Researcher: The target is a DUF4262 domain-containing protein from Bacteroidota: MTDEQIKEYFEKLNNNIKEYGYHVTNILESDSPGFCYSTGIYQTYKIPEIFISSLPKGLCSEIIENYVEAFKDGKEISLNEKLNFLTDRFPVYLIDVPITNLKEYVLSSIKIYGDKEFKYLQVIYPDIEGIFPNEAGYDYDQDIMGALKK

The starting design is a 78-residue minibinder: QSETEEQYVFHFYKARVKRYQKKYGDLSEEEVKEKVKRWLDFYQPGAGEILKNINEEDVGDVAGKDLAYQYEQEKRNR

In silico complex, binder last:
């Protein structure tokens, strides 16, 4: 990328944070699974950012939007338990993710936040059979960046 | 949501099929394609219809135009 392309990218990202409170970055799949992450939720709403592995862009945006709407006003965020309101397609749950596990992933957030503190949660979702990653028979391509409860 | 969504759906499909041909070496190419389509349509209803109606040449190279993806690749190569 040229210096002008990098500037253009971050100008758009900053404009989205200013106008909409956050930006959603979708990293295309290649030799490894794709992923989505938010930038700006922590700064704007004082709640953690969201990371999602291996879901399509549209569903990621839906889940992140519903997460912000549900928790932006200070409602307590329930971790490690199934939530039925982030999407109507299946239950999901949220896990803590250490930033050190995401330093090769959430690159735009690292650039934007610099030395400032920020936090991430990961959305954990089931496979087509309704099986979650910590359960026997799970069959999907979700990278888990935090610790799952047993 | 039209053209951009179709471009990302098609990229997701092609990239996943390519990876899964290696991962599921005992499946035929058609079995891998059906497996990927089933999962994609599950997580994004209507993806199956998008894939039927898409013209590959009209999709272009979304990876070569996506600035977030390019930024990610350059940082990884350091």
């Amino acid at each position: 990328m040229t210096d002008e392309q990098i500037k253009e990218y971050f100008e758009k990202l900053n404009n989205n944070i200013k106008e909409y409170g956050y930006h959603v970055t979708n990293i295309l799949e290649s030799d490894s699974p794709g992923f989505c992450y938010s930038t700006g939720i922590y700064q704007t709403y004082k709640i953690p950012e969201i990371f999602i592995s291996s879901l399509p862009k549209g569903l990621c945006s839906e889940i992140i939007e519903n997460y912000v709407e549900a928790f932006k006003d200070g409602k307590e965020i329930s971790l490690n338990e199934k939530l039925n309101f982030l999407t109507d397609r299946f239950p999901v749950y949220l896990i803590d993710v250490p930033i050190t596990n995401l330093k090769e992933y959430v690159l735009s957030s690292i650039k934007i936040y610099g030395d400032k503190e920020f936090k991430y949660l990961q959305v954990i979702y089931p496979d087509i059979e309704g099986i979650f990653p910590n359960e026997a028979g799970y069959d999907y391509d979700q990278d888990i960046m935090g610790a799952l409860k047993k | 949501q039209s053209e951009t969504e179709e471009q990302y759906v098609f990229h997701f499909y092609k990239a996943r099929v390519k990876r899964y041909q290696k991962k599921y070496g005992d499946l035929s190419e058609e079995e891998v394609k059906e497996k990927v389509k089933r999962w994609l349509d599950f997580y994004q209803p209507g993806a199956g219809e998008i894939l039927k109606n898409i013209n590959e040449e009209d999709v272009g190279d979304v990876a070569g135009k996506d600035l977030a993806y390019q930024y990610e690749q350059e940082k990884r190569n350091r």

Where do they meet?

Modeller: All structures and binding outcomes here are computed predictions, not measurements. Binder helix 1 faces the target's Leu28, Glu29 and Asp141. Helix 2 lies against target Pro56, Phe90, Ile128 and Tyr140, while helix 4 meets target Met1, Tyr9, Ile27 and Leu107.

Researcher: With the starting design as the current lead, what does A15N do?

Modeller: Ala15 in binder helix 1 rests against target Glu29. The predicted effect is neutral. Asparagine keeps that contact, so there seems to be room for it.

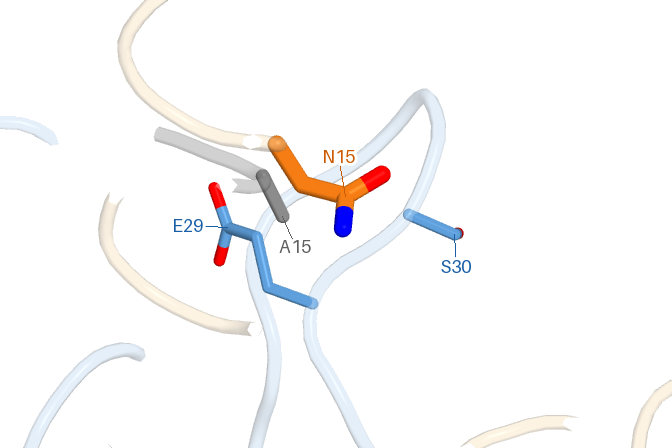
A15N, with the old side chain gray, the new one orange, and target Glu29 and Ser30 blue. Each close-up shows one of several predicted models, with close polar atoms joined by dashes; the description keeps to bonds found in a majority of the models.

Researcher: And W39E/L40I, in helix 2?

Modeller: Binder Trp39 touches target Ile128, Asp139 and Tyr140, while binder Leu40 grazes target Pro56. The mutant comes out level in the prediction. Glutamate retains only Tyr140, and isoleucine has no steady partner, suggesting the large ring is dispensable.

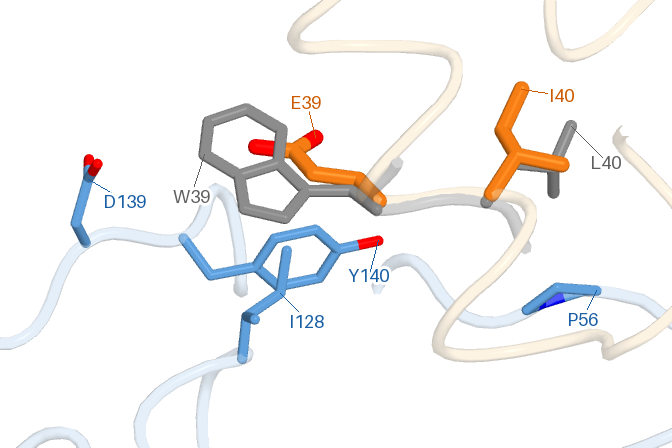
W39E/L40I beside target Pro56, Ile128, Asp139 and Tyr140.

Researcher: What about Y43L/Y69L?

Modeller: Binder Tyr43, in helix 2, nestles among target Leu55, Pro56, Leu59, Phe90, Tyr125 and Tyr140, hydrogen-bonding to Arg89 and the Pro126 backbone. Binder Tyr69, in helix 4, touches target Leu28 and Ser30. This mutant is a poorer predicted binder. Leucine at 43 loses those bonds and the target tyrosines; leucine at 69 trades Ser30 for target Ile27. An underfilled pocket at 43 is plausible, though neither change is isolated.

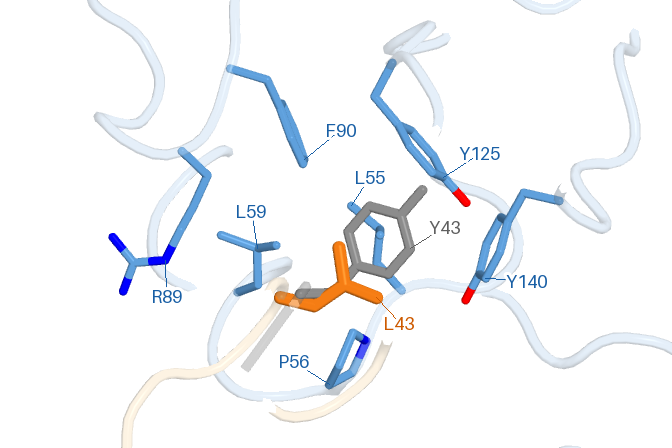
Y43L among target Leu55, Pro56, Phe90, Tyr125 and Tyr140.

Researcher: How does H11N/Y43Q fare?

Modeller: Binder His11, in helix 1, touches target Leu28 and hydrogen-bonds to the Glu29 backbone; binder Tyr43 fills that same pocket. The modelled interaction gets weaker. Asparagine only brushes Leu28, while glutamine keeps target Leu55 and Pro56 and bonds to Tyr140. Losing the aromatic ring may again matter, alongside the histidine's bond.

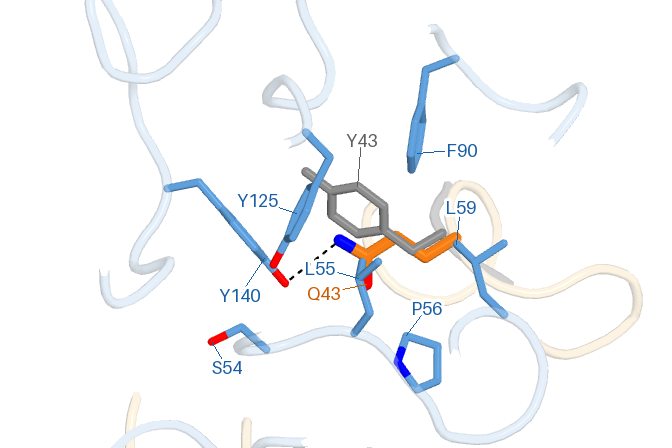
Y43Q among target Leu55, Pro56, Phe90 and Tyr140.

Researcher: What happens with R38D?

Modeller: Arg38 in binder helix 2 leans on target Ile128. Predicted binding is about the same. Aspartate hardly reaches Ile128, so that contact probably contributes little.

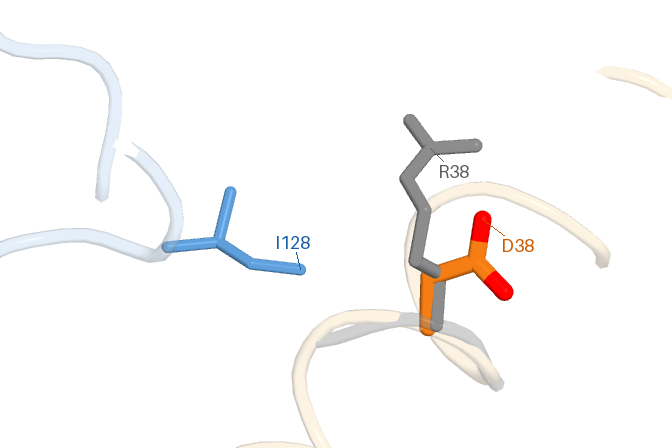
R38D next to target Ile128.

Researcher: And R19H/F42I/R76E?

Modeller: Binder Arg19, in helix 1, forms salt bridges with target Glu29 and Asp141 and lies along Asp31, Ser32 and Pro33. Binder Phe42 touches target Phe90, Asp127 and Ile128, and binder Arg76 bonds to the target's Glu104 backbone. The mutant comes out far behind in the prediction. The binder shifts position: histidine holds only Asp141, isoleucine loses Asp127, and glutamate merely grazes target Met1. Removing positive charge near an acidic surface is a likely cost, but the changes cannot be separated.

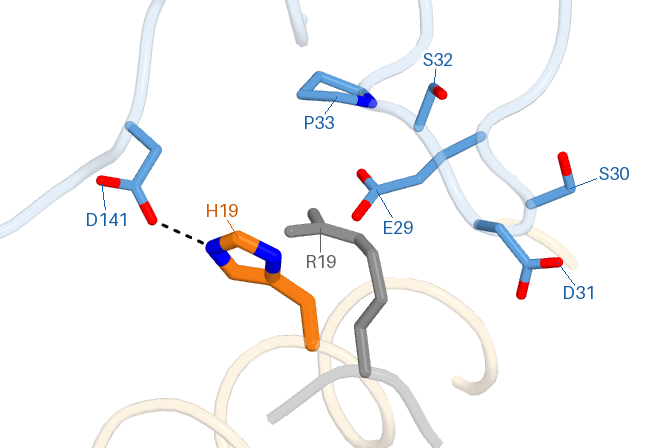
R19H with target Glu29, Asp31, Ser32, Pro33 and Asp141.

Researcher: What does D66L/L67I do?

Modeller: The binder's loop residue Asp66 touches target Leu28, and its Leu67, in helix 4, meets target Met1, Glu8 and Tyr9. The predicted effect is negative. Neither replacement keeps a steady contact, suggesting that hydrophobicity without a suitable shape is insufficient here.

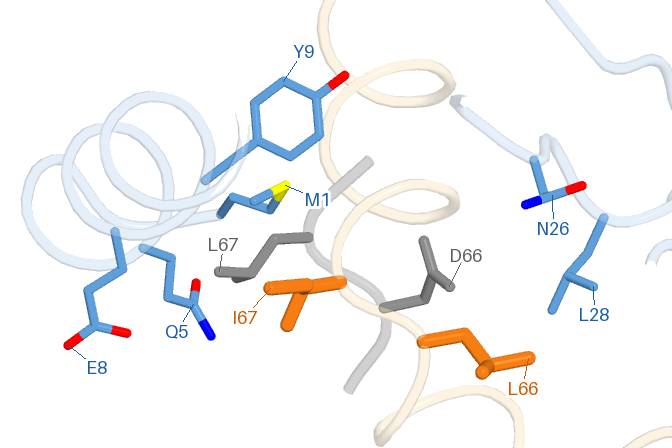
D66L/L67I near target Met1, Glu8, Tyr9 and Leu28.

Researcher: How about R19V/Y71M?

Modeller: Binder Arg19 bridges target Glu29 and Asp141, while binder Tyr71, in helix 4, contacts target Met1, Phe10 and Leu107. This mutant underperforms in silico, so the starting design remains the current lead. Valine scarcely reaches the acids, methionine finds no lasting partner, and the binder shifts. Either the lost charge or the lost ring could be responsible.

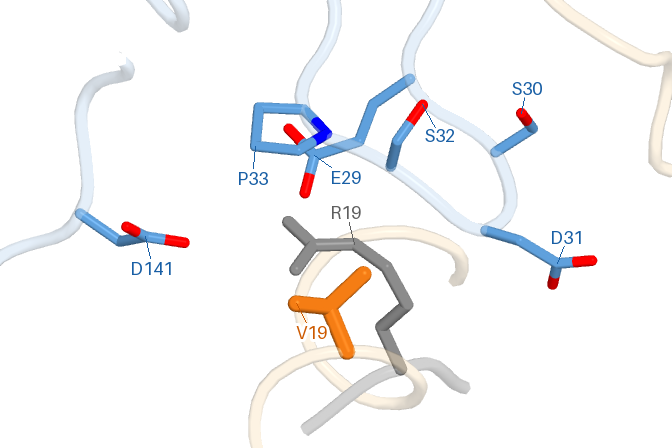
R19V with target Glu29, Asp31, Ser32, Pro33 and Asp141.

Researcher: And E72H?

Modeller: Glu72 in binder helix 4 sits against target Ile27 and Leu107. The mutant is a better predicted binder and becomes the current lead. Histidine keeps those contacts, adds target Phe35 and Tyr37, and hydrogen-bonds to Tyr37 and the Tyr105 backbone. A ring that can form hydrogen bonds probably suits this largely nonpolar patch better than a carboxylate does.

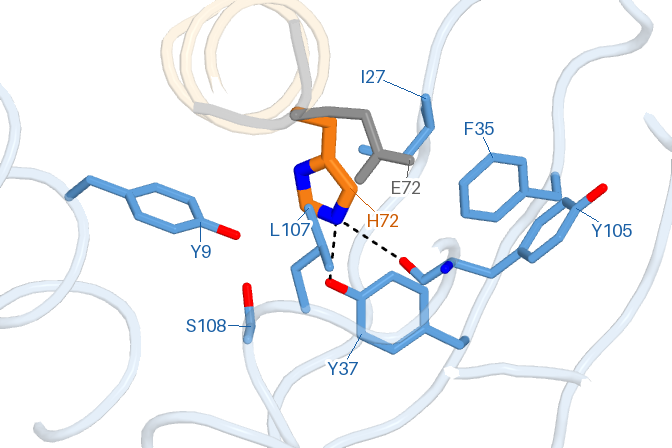
E72H among target Ile27, Phe35, Tyr37, Tyr105 and Leu107.

Researcher: What does E3I/F12R do to that design?

Modeller: The binder's loop residue Glu3 has no steady partner, and its Phe12, in helix 1, skims target Glu29, Ser54 and Tyr140. The modelled interaction gets stronger, and both changes are carried forward. Arginine forms a salt bridge with Glu29 and touches target Pro56, while isoleucine brushes target Lys57. Charge pairing is a plausible reason, though F12R is not tested alone.

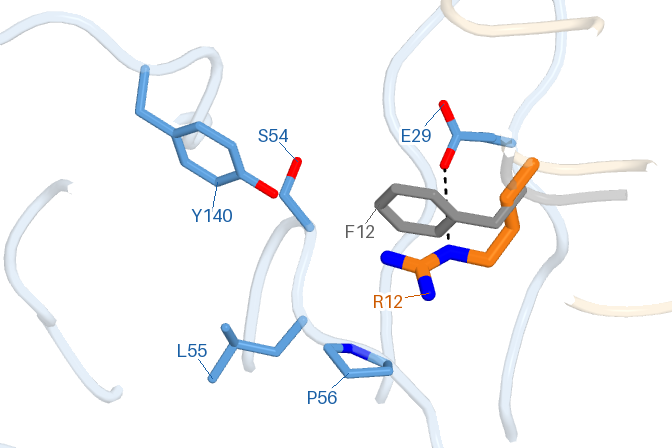
F12R beside target Glu29, Ser54, Pro56 and Tyr140.

Researcher: What about L67Q?

Modeller: Binder Leu67 now contacts target Met1, Gln5, Glu8 and Tyr9. The mutant roughly matches the current lead in silico and is not kept. Glutamine retains just Met1, while binder Tyr71 gains target Ile6, which may compensate.

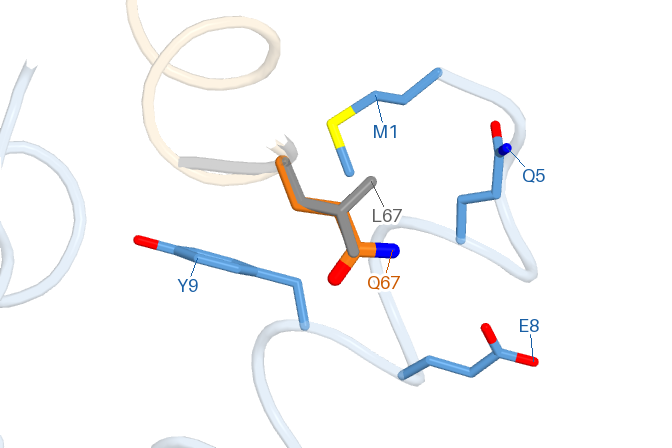
L67Q with target Met1, Gln5, Glu8 and Tyr9.

Researcher: And A15S/Q44L/E74Q?

Modeller: Binder Ala15 touches target Glu29 and Ser30, and the binder's loop residue Gln44 touches target Pro56. Binder Glu74 rests on target Met1 and bonds to its backbone. This mutant comes out behind in the prediction. Serine keeps only Glu29, leucine still meets Pro56, and glutamine keeps only the backbone bond. These small losses don't clearly explain the result.

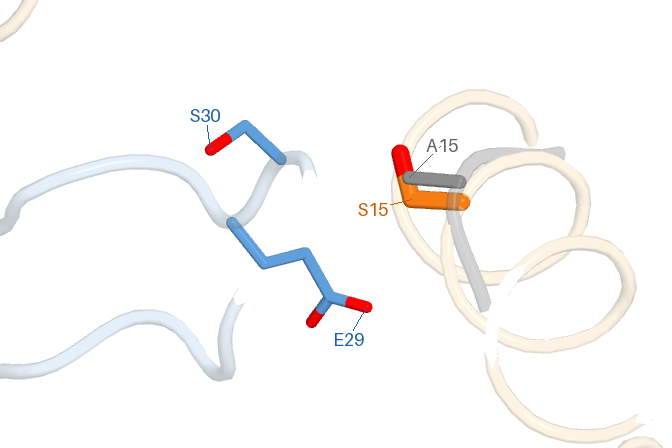
A15S beside target Glu29 and Ser30.

Researcher: How does A15N fare in the current lead?

Modeller: Binder Ala15 starts against target Glu29 and Ser30. The predicted effect is again neutral, so alanine stays. Asparagine preserves both contacts and apparently adds nothing useful.

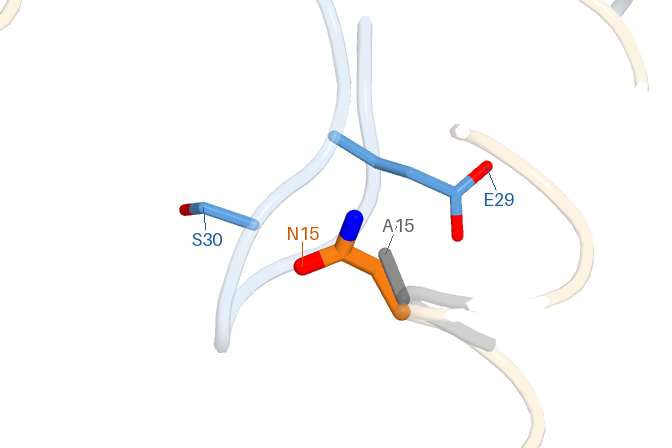
A15N beside target Glu29 and Ser30.

Researcher: What happens with W39E/K52D/K75M?

Modeller: Binder Trp39 touches target Ile128, Asp139 and Tyr140. Binder Lys52, in helix 3, has no steady contact, and its Lys75, in helix 4, meets target Leu107. The mutant outperforms the current lead in silico and replaces it. Glutamate keeps Ile128 and Tyr140, aspartate remains unengaged, and methionine grazes target Ile6 and Leu107. Binder Lys23 gains a salt bridge to target Asp141, while binder Arg12 loses its own to target Glu29. The contacts offer no clear explanation, and W39E was neutral earlier alongside L40I.

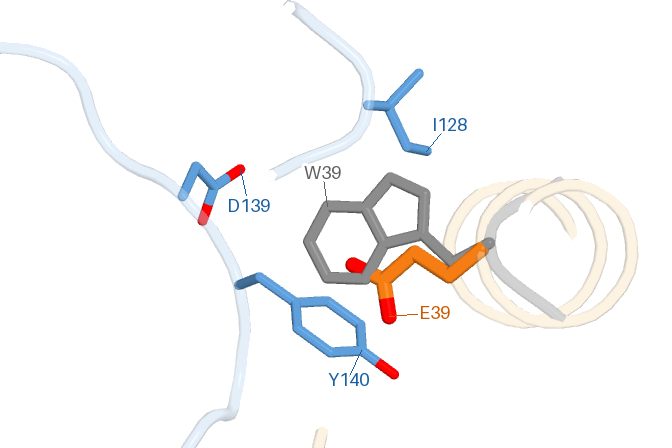
W39E with target Ile128, Asp139 and Tyr140.

Researcher: And R16M?

Modeller: Arg16 in binder helix 1 pairs with target Glu29 and hydrogen-bonds to Tyr140. The modelled interaction holds about steady, and the change is not kept. Methionine only brushes Tyr140, but binder Arg12 regains its bridge to Glu29, perhaps covering the loss.

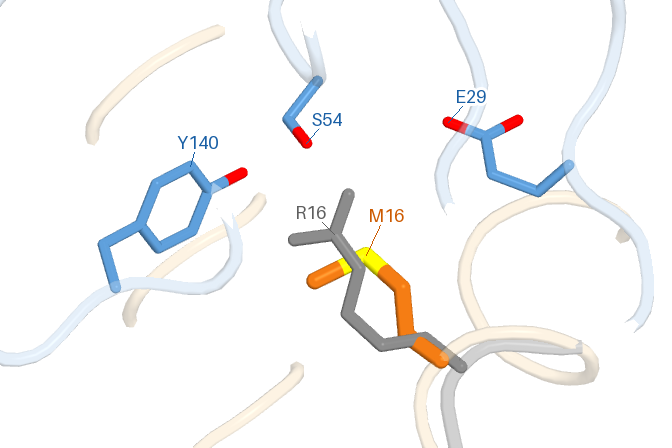
R16M near target Glu29, Ser54 and Tyr140.

Researcher: What does K23Y/L67W do?

Modeller: Binder Lys23, in helix 1, pairs with target Asp141, and binder Leu67 meets target Met1, Gln5, Glu8 and Tyr9. The mutant comes out level in the prediction, leaving the current lead in place. Tyrosine hardly reaches Asp141, and tryptophan touches the same residues as leucine, so extra bulk seems to offer little.

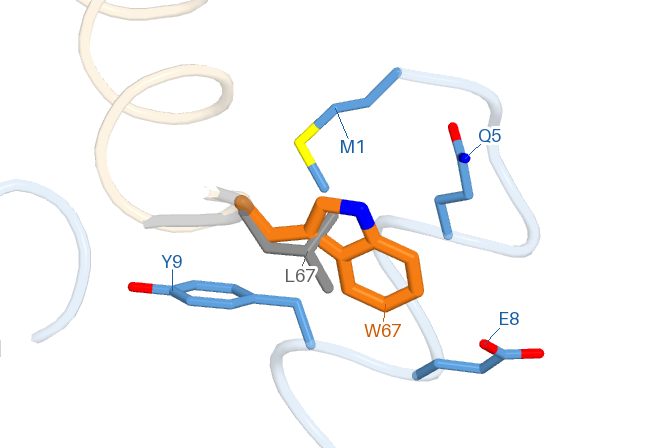
L67W with target Met1, Gln5, Glu8 and Tyr9.

Researcher: Which design is best overall?

Modeller: The one carrying E3I/F12R/W39E/K52D/E72H/K75M, a far better predicted binder than the start, with a confidently modelled interface: QSITEEQYVFHRYKARVKRYQKKYGDLSEEEVKEKVKRELDFYQPGAGEILDNINEEDVGDVAGKDLAYQYHQEMRNR

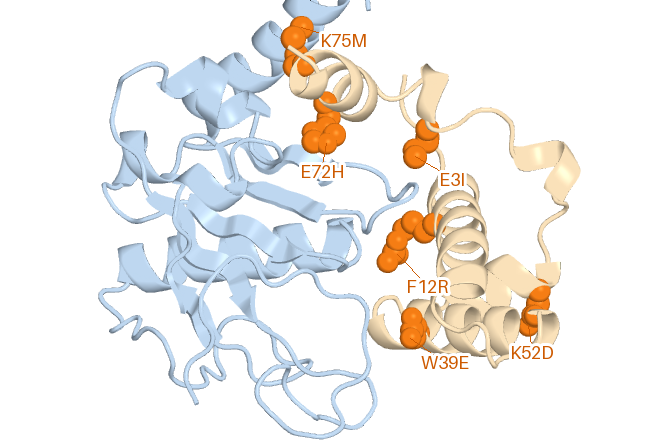
The whole final complex, with the target pale blue, the binder pale orange, and side chains that differ from the start as orange spheres.

Researcher: So what does this target want from a binder?

Modeller: The predictions favor positive charge along helix 1, facing target Glu29 and Asp141. Binder Arg19 looks especially useful, while its Arg12 and Arg16 may cover for each other. In helix 2, they favor Tyr43, whose ring fills the pocket around target Phe90 and Tyr140 and whose hydroxyl can bond to the target backbone. In helix 4, they favor aromatic Tyr71 and histidine over glutamate at 72, against target Ile27, Phe35 and Leu107. Only the preference at 72 rests on an isolated change; the others are inferred from combined ones.

Binder positions 15, 38, 39 and 67 tolerate some substitutions, although mutants containing A15S or L67I fall behind in the prediction. The results argue against shortening binder Arg19, replacing its interface tyrosines with nonaromatic side chains, or adding hydrophobic residues that cannot reach the target.